A tyrosine on one helix of our target, a TIGR01741 family protein from Bacillales, has arginine, lysine and histidine side chains from an 87-residue minibinder gathered around it.

Target sequence: MKTEKMEELYGMIANYLNSIIPVGWKEVYLYAEIDDFSNETFFYFYPNDSSEPIYSLEVSKIYNLDKNQYMEKLFKLNDYVEKLREEFKNNNQPLWSNLTFELTSSGKFNIDYDYTDLDNCDYDDYERHVIWKYKKLNTLPDENNEFDKEIIEKYKKKR

Starting binder sequence: MVSFKYIKRELKEVAHKRRGDEEAQEIYEEALKLVEKAGKNKEVTEDILKIFELIDILKFEDLSKEEIKEIEAQIEELLKEEIEKNQ

Computed backbone of the complex, before any changes:
Amino acid sequence: MKTEKMEELYGMIANYLNSIIPVGWKEVYLYAEIDDFSNETFFYFYPNDSSEPIYSLEVSKIYNLDKNQYMEKLFKLNDYVEKLREEFKNNNQPLWSNLTFELTSSGKFNIDYDYTDLDNCDYDDYERHVIWKYKKLNTLPDENNEFDKEIIEKYKKKR
Amino acid sequence: MVSFKYIKRELKEVAHKRRGDEEAQEIYEEALKLVEKAGKNKEVTEDILKIFELIDILKFEDLSKEEIKEIEAQIEELLKEEIEKNQ
Repeated sequence: MKTEKMEELYGMIANYLNSIIPVGWKEVYLYAEIDDFSNETFFYFYPNDSSEPIYSLEVSKIYNLDKNQYMEKLFKLNDYVEKLREEFKNNNQPLWSNLTFELTSSGKFNIDYDYTDLDNCDYDDYERHVIWKYKKLNTLPDENNEFDKEIIEKYKKKR
Repeated sequence: MVSFKYIKRELKEVAHKRRGDEEAQEIYEEALKLVEKAGKNKEVTEDILKIFELIDILKFEDLSKEEIKEIEAQIEELLKEEIEKNQ
């Protein structure tokens, strides 16, 4: 499904991401999980001069920004995700449980909606984040994080 | 609108990086139980923002065991207050 409201929301998300990232960047990967009771939205971005992605919740610490002001800006992304879900509901479409939004600095984007029933998923919310990061960013967990490494090994065995 | 799932994820990450410190793990487990009990959307408050700030300290600073315990106790206290407000 594609509506003018959805296209408008994609543009608003892209512009908003650009406004809250404090440095030049080449790629952004946003992930959101949402239902009637919760909305967890985060992103990773690649600065122009780095191959290492930066996690949205760590931006204020890394770039020495005011934490409170930054977190309030960051959490406004949740409102856009709510509006996307509402658009599907208003058009009597099945409701997805999660999405991935990919954006390049040239303004090209891709969005994927996923309908997995997260209440019956083999992975909990923490594990899903670890797996998503591995799949989308081709990054391995920190060498010292054996728990995350075990999650990835479990995922690989079920493939 | 912000769910307690953000705090849960951050606390799990910090706990996993300190896996061999059983005392720290017990404190993280108690905090995680409080977050699981809440599970609801929450308005962003000063106390929630403070929790994120304390998590940043746990993630980025080189701390003694005593400093870690003090910060985790502050997080737990703030969580209890926010959960009661949400009820």

That tyrosine is target Tyr126. The binder's first helix runs toward it from target Phe75, while its third helix lies along target Lys61, Lys67 and Met71. Every structure and binding verdict here is computed, not measured. Each mutant is built on and compared with the reference, the best design so far.

Binder Val2 touches target Phe75, and binder Phe60 rests against target Glu58 and Lys61. Would Val2→Met + Phe60→Tyr improve our hit?

Result: No, a large predicted setback. No reliable bound arrangement emerges, and this pair alone cannot tell us which mutation is responsible.

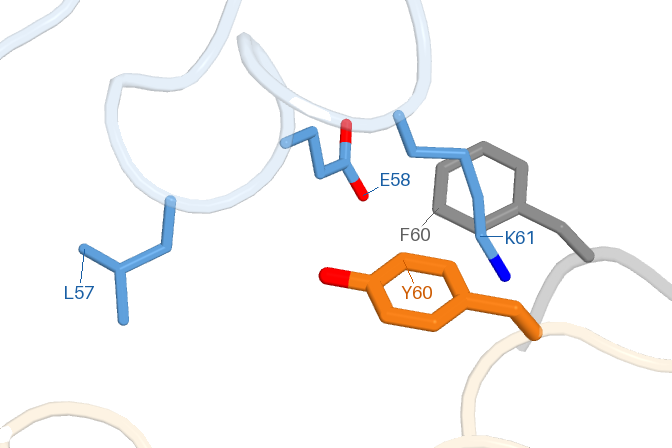
Phe60→Tyr near target Glu58 and Lys61, with the old side chain gray, the new one orange and target residues blue. These views use one predicted model apiece and draw its polar contacts as dashes; only those that persist from model to model count as bonds in the text.

Binder Arg9 contacts target Tyr126 and hydrogen-bonds to His129, while binder Leu49 meets target Asn68 and Met71. True or false: Arg9→Lys + Leu49→Met would favor binding?

Result: False; predicted binding suffers badly, with no dependable placement. Preserving charge and hydrophobicity is apparently not enough, so shape may matter at either position.

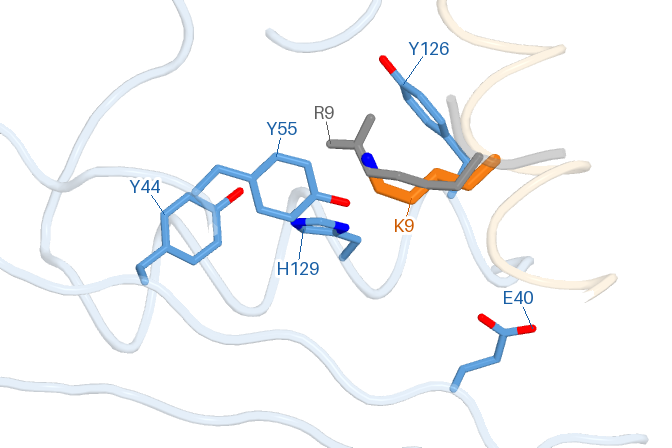
Arg9→Lys near target Glu40, Tyr126 and His129.

Binder His16 hydrogen-bonds to target Tyr126 and leans on Phe147. Does His16→Arg improve affinity?

Result: No, predicted affinity drops sharply. The complex becomes uncertain, perhaps because arginine is too long to fit beside these rings.

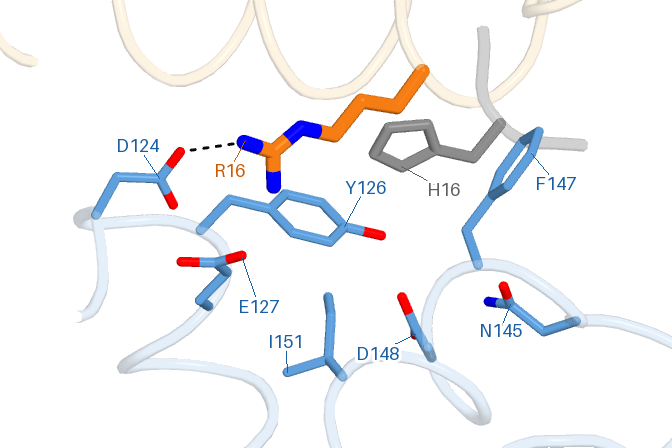
His16→Arg near target Tyr126, Phe147 and Asp148.

Binder Ser3 touches target Ser38, and binder Phe52, in the third helix, covers target Met71 and Phe75. Is Ser3→Ile + Phe52→Asp a gain-of-affinity change?

Result: No, it greatly reduces predicted affinity and leaves the docking unclear. A carboxylate on a greasy patch is a plausible cause, though neither mutation is tested alone.

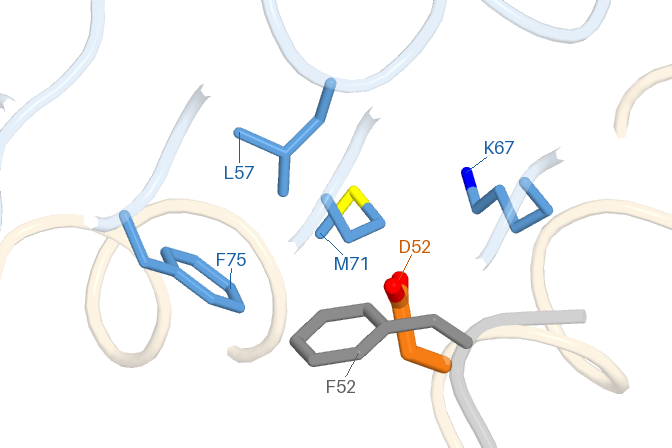
Phe52→Asp, overlaid on the reference pose, near target Met71 and Phe75.

Binder Tyr6 nestles among target Glu40, Leu57 and Phe75, hydrogen-bonding to Asn78 and the Thr41 backbone. Is Tyr6→Asn favorable or unfavorable for binding?

Result: Strongly unfavorable in the prediction, with no convincing complex. Asparagine probably has neither the reach for those bonds nor the surface to replace the ring.

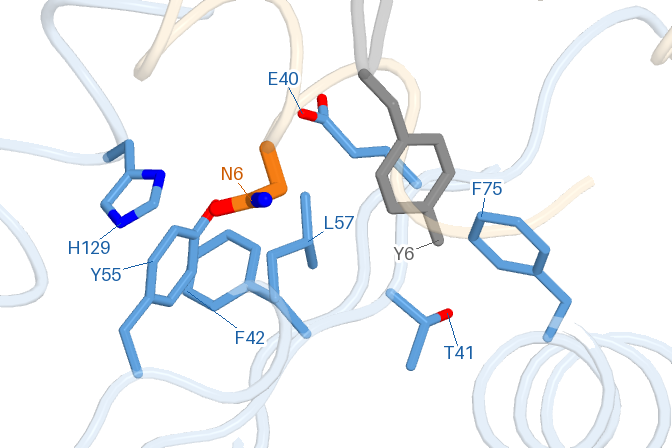
Tyr6→Asn, overlaid on the reference pose, near target Thr41, Leu57 and Phe75.

Binder Arg9 reaches from the first helix to target Tyr126 and His129. Would swapping the reference for Arg9→Asn be an improvement?

Result: No, a major computed setback. The binder's position becomes doubtful, suggesting that arginine's length, charge or both are needed.

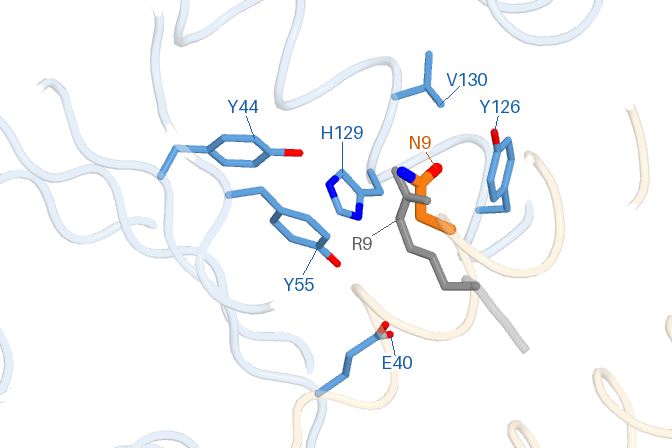
Arg9→Asn, overlaid on the reference pose, near target Tyr126 and His129.

Binder Glu10 hydrogen-bonds to target Tyr55 and touches Leu57; binder Leu49 sits against target Asn68 and Met71. True or false: Glu10→Phe + Leu49→Arg would favor binding?

Result: False; expected binding is far poorer, and no trustworthy interface remains. Losing a hydrogen-bonding group or putting charge beside methionine could each contribute.

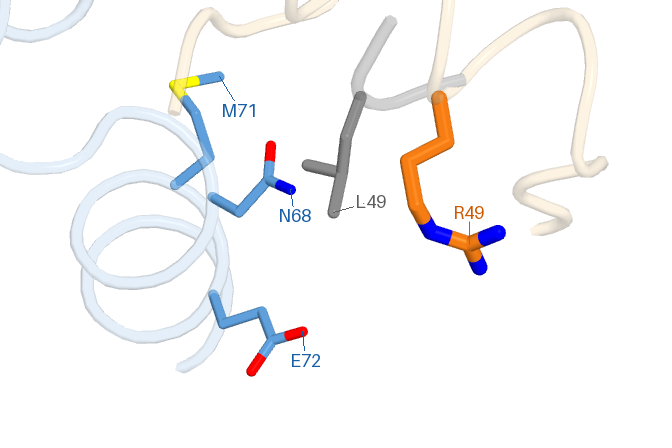
Leu49→Arg, overlaid on the reference pose, near target Asn68 and Met71.

The ring of binder Tyr6 lies against target Glu40, Leu57 and Phe75. Does Tyr6→Glu improve affinity?

Result: No, modelled affinity plunges, with no settled binding mode. Repulsion from target Glu40 is possible, but neutral asparagine also fares badly, pointing to the missing tyrosine as the shared problem.

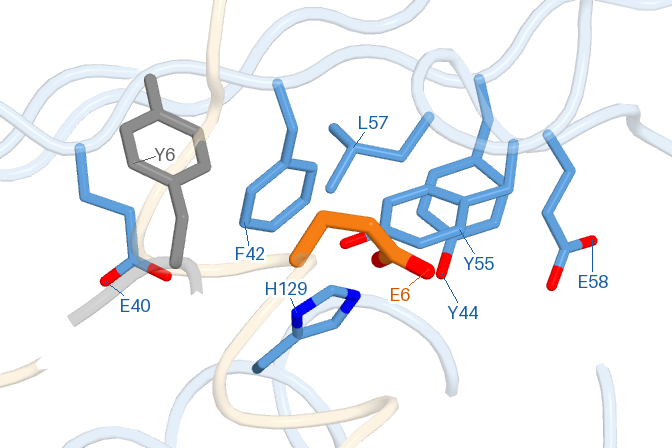
Tyr6→Glu, overlaid on the reference pose, near target Glu40 and Leu57.

Binder Glu10 bonds to target Tyr55, while binder Glu13 sits near the like charge of target Glu58. Is Glu10→Asp + Glu13→Phe a gain-of-affinity change?

Result: No, predicted affinity is much lower and the contacts cannot be trusted. The shorter aspartate might miss target Tyr55, but the two effects are entangled.

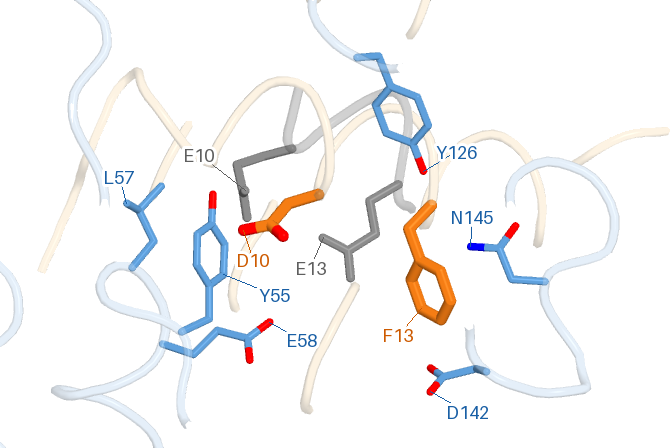
Glu10→Asp + Glu13→Phe, overlaid on the reference pose, near target Tyr55, Glu58 and Tyr126.

Binder Glu10 contacts target Tyr55 and Leu57, and binder loop residue Asn41 hydrogen-bonds to the backbone of target Phe37. Is Glu10→Ser + Asn41→Asp favorable or unfavorable?

Result: Very unfavorable, as computed, with no clear docking. Serine may be too short, or aspartate may fail because its side chain cannot donate asparagine's hydrogen bond.

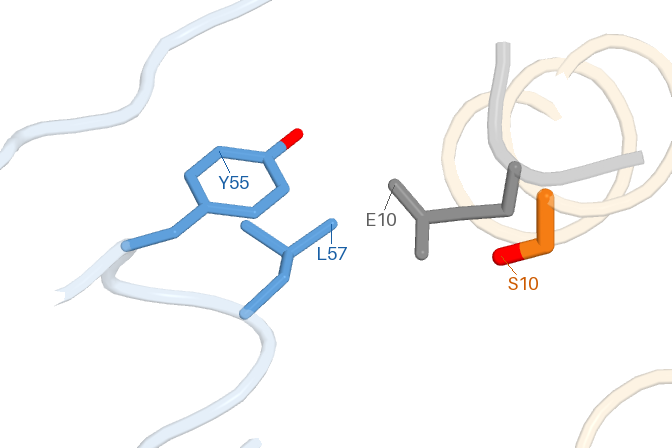
Glu10→Ser near target Tyr55 and Leu57.

Binder Phe60 ends the third helix against target Glu58 and Lys61. Would Phe60→Tyr alone improve our hit?

Result: No, a large predicted setback, leaving the binder without a reliable placement. The contacts do not explain why a hydroxyl costs so much.

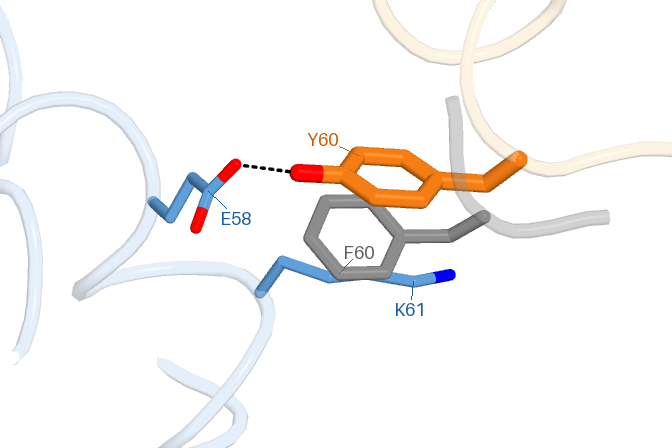
Phe60→Tyr near target Glu58 and Lys61.

Binder Val2, just before the first helix, touches target Phe75. True or false: Val2→Ser would favor binding?

Result: True, by prediction, and this mutant becomes the reference. Ser2 hydrogen-bonds to the backbone of target Asn39, which may suit this loop better than a greasy contact. Binder Glu53 now touches target Lys67, while binder Met1 and Ser3 let go of target Asn78 and Ser38, respectively.

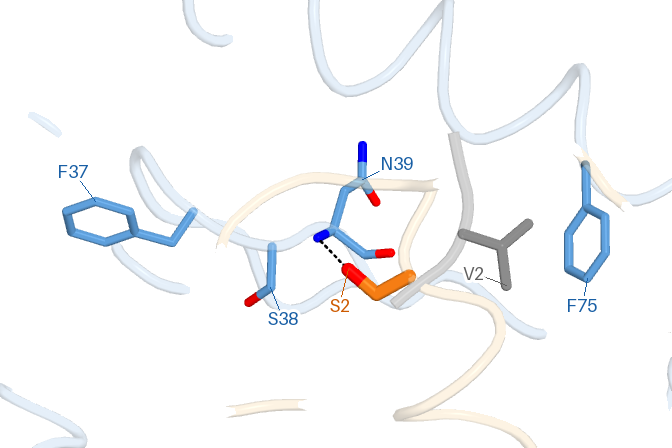
Val2→Ser near target Asn39 and Phe75.

Binder Leu49 faces target Asn68 and Met71 from the third helix. Does Leu49→Tyr improve affinity?

Result: No, predicted affinity falls steeply and the complex is poorly defined. A rigid, bulky ring may not fit where leucine does.

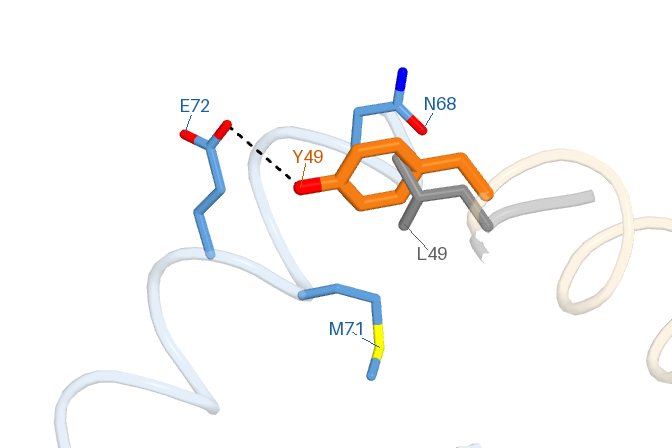
Leu49→Tyr near target Asn68, Met71 and Glu72.

Binder Glu13 still sits near target Glu58, and binder His16 now simply rests on target Tyr126 and Phe147. Is Glu13→Phe + His16→Asn a gain-of-affinity change?

Result: Yes, predicted affinity improves, and both mutations join the reference. Phe13 settles against target Tyr126 and His129, and Asn16 hydrogen-bonds to target Tyr126 and Asp148 while still touching Phe147. Binder Arg9 loses its hydrogen bond to target His129. Less repulsion, aromatic packing and new polar bonds could all help. Since Phe13 is tolerated here, Glu10→Asp looks the likelier culprit in the earlier pairing.

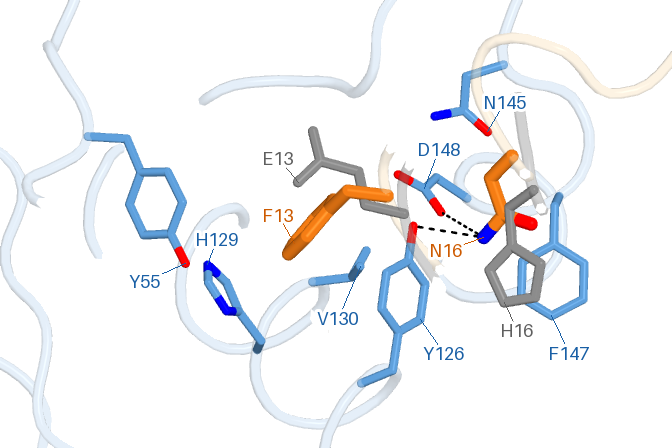
Glu13→Phe + His16→Asn near target Tyr126, His129, Phe147 and Asp148.

Binder Ser3 now lacks a steady partner, while binder Lys5 hydrogen-bonds to target Ser38 and touches Glu40. Is Ser3→Leu + Lys5→Leu favorable or unfavorable?

Result: Favorable in the prediction, so both are carried forward. Leu3 reaches target Phe75, and Leu5 stays against target Glu40 but gives up the hydrogen bond. Binder Arg9 gains contact with target Glu40, while binder Lys40 and Phe52 leave target Phe37 and Phe75, respectively. Added hydrophobic packing and leucine's liking for helices may outweigh those losses.

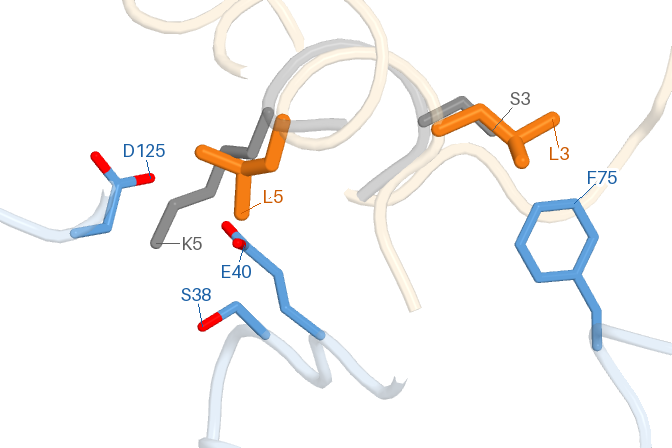
Ser3→Leu + Lys5→Leu near target Ser38, Glu40 and Phe75.

Binder loop residue Arg19 lies along target Asn144, Glu146 and Phe147, hydrogen-bonding to the Asn144 backbone. Would swapping the reference for Arg19→Tyr improve our hit?

Result: No, a predicted setback. Tyr19 keeps the same neighbors but not the hydrogen bond, and binder Lys17 loses its salt bridge to target Asp142. This acidic stretch probably prefers a positive partner.

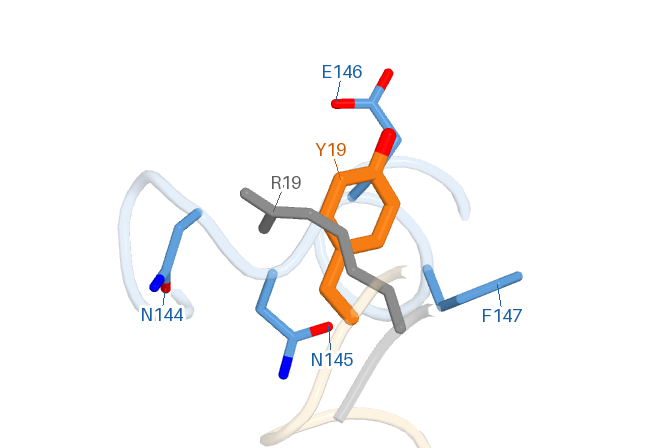
Arg19→Tyr near target Asn144, Glu146 and Phe147.

Binder Asp56, in the third helix, touches target Lys61 and forms a salt bridge with Lys67. True or false: Asp56→Asn would favor binding?

Result: False; it strongly disfavors modelled binding, and no credible complex remains. Asparagine is nearly the same size, so the lost charge is the likely cause.

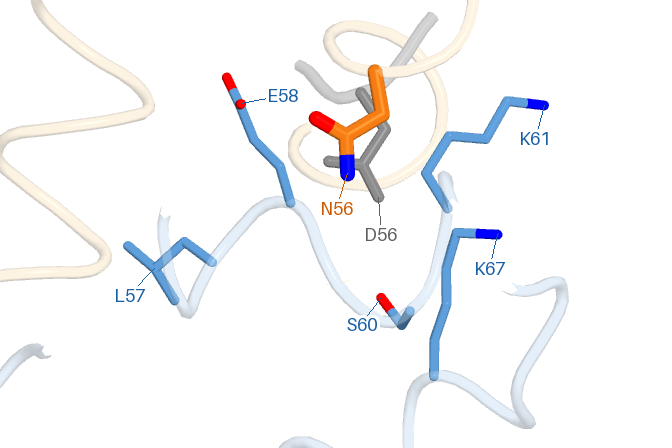
Asp56→Asn near target Lys61 and Lys67.

The best design carries Val2→Ser + Ser3→Leu + Lys5→Leu + Glu13→Phe + His16→Asn. It is predicted to bind far better than the start, with a confidently modelled interface.

Final binder sequence: MSLFLYIKRELKFVANKRRGDEEAQEIYEEALKLVEKAGKNKEVTEDILKIFELIDILKFEDLSKEEIKEIEAQIEELLKEEIEKNQ

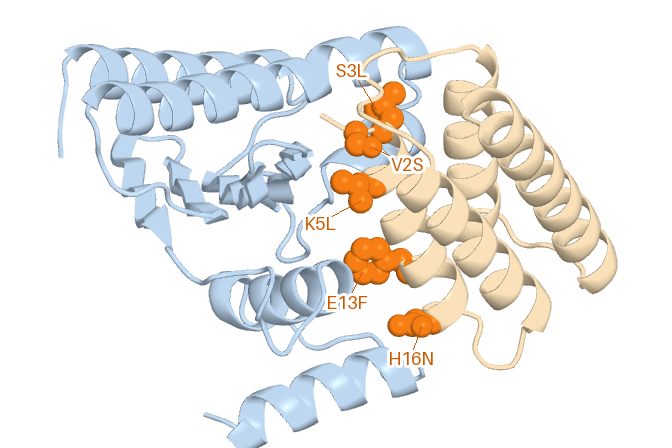
The whole final complex, with the target pale blue, the binder pale orange and side chains that differ from the start as orange spheres.

So what does this target want? Along the binder's first helix, the predictions favor Tyr6 for packing and hydrogen bonds, Arg9 for reaching target Tyr126 and pairing with Glu40, and probably a full-length Glu10 for target Tyr55. They also favor an aromatic at binder position 13 together with a compact amide at 16 around target Tyr126, and leucines together at 3 and 5. In the flanking loops, they prefer a small polar serine at 2 and arginine at 19.

On the third helix, they favor nonpolar Leu49 and Phe60, probably Phe52, and a negative charge at 56 facing the target's lysines. They argue against shortening binder Tyr6 or Arg9, putting arginine at 16, neutralizing Asp56, or placing tyrosine at 19, 49 or 60. Even a conservative-looking mutation can carry a large predicted cost here.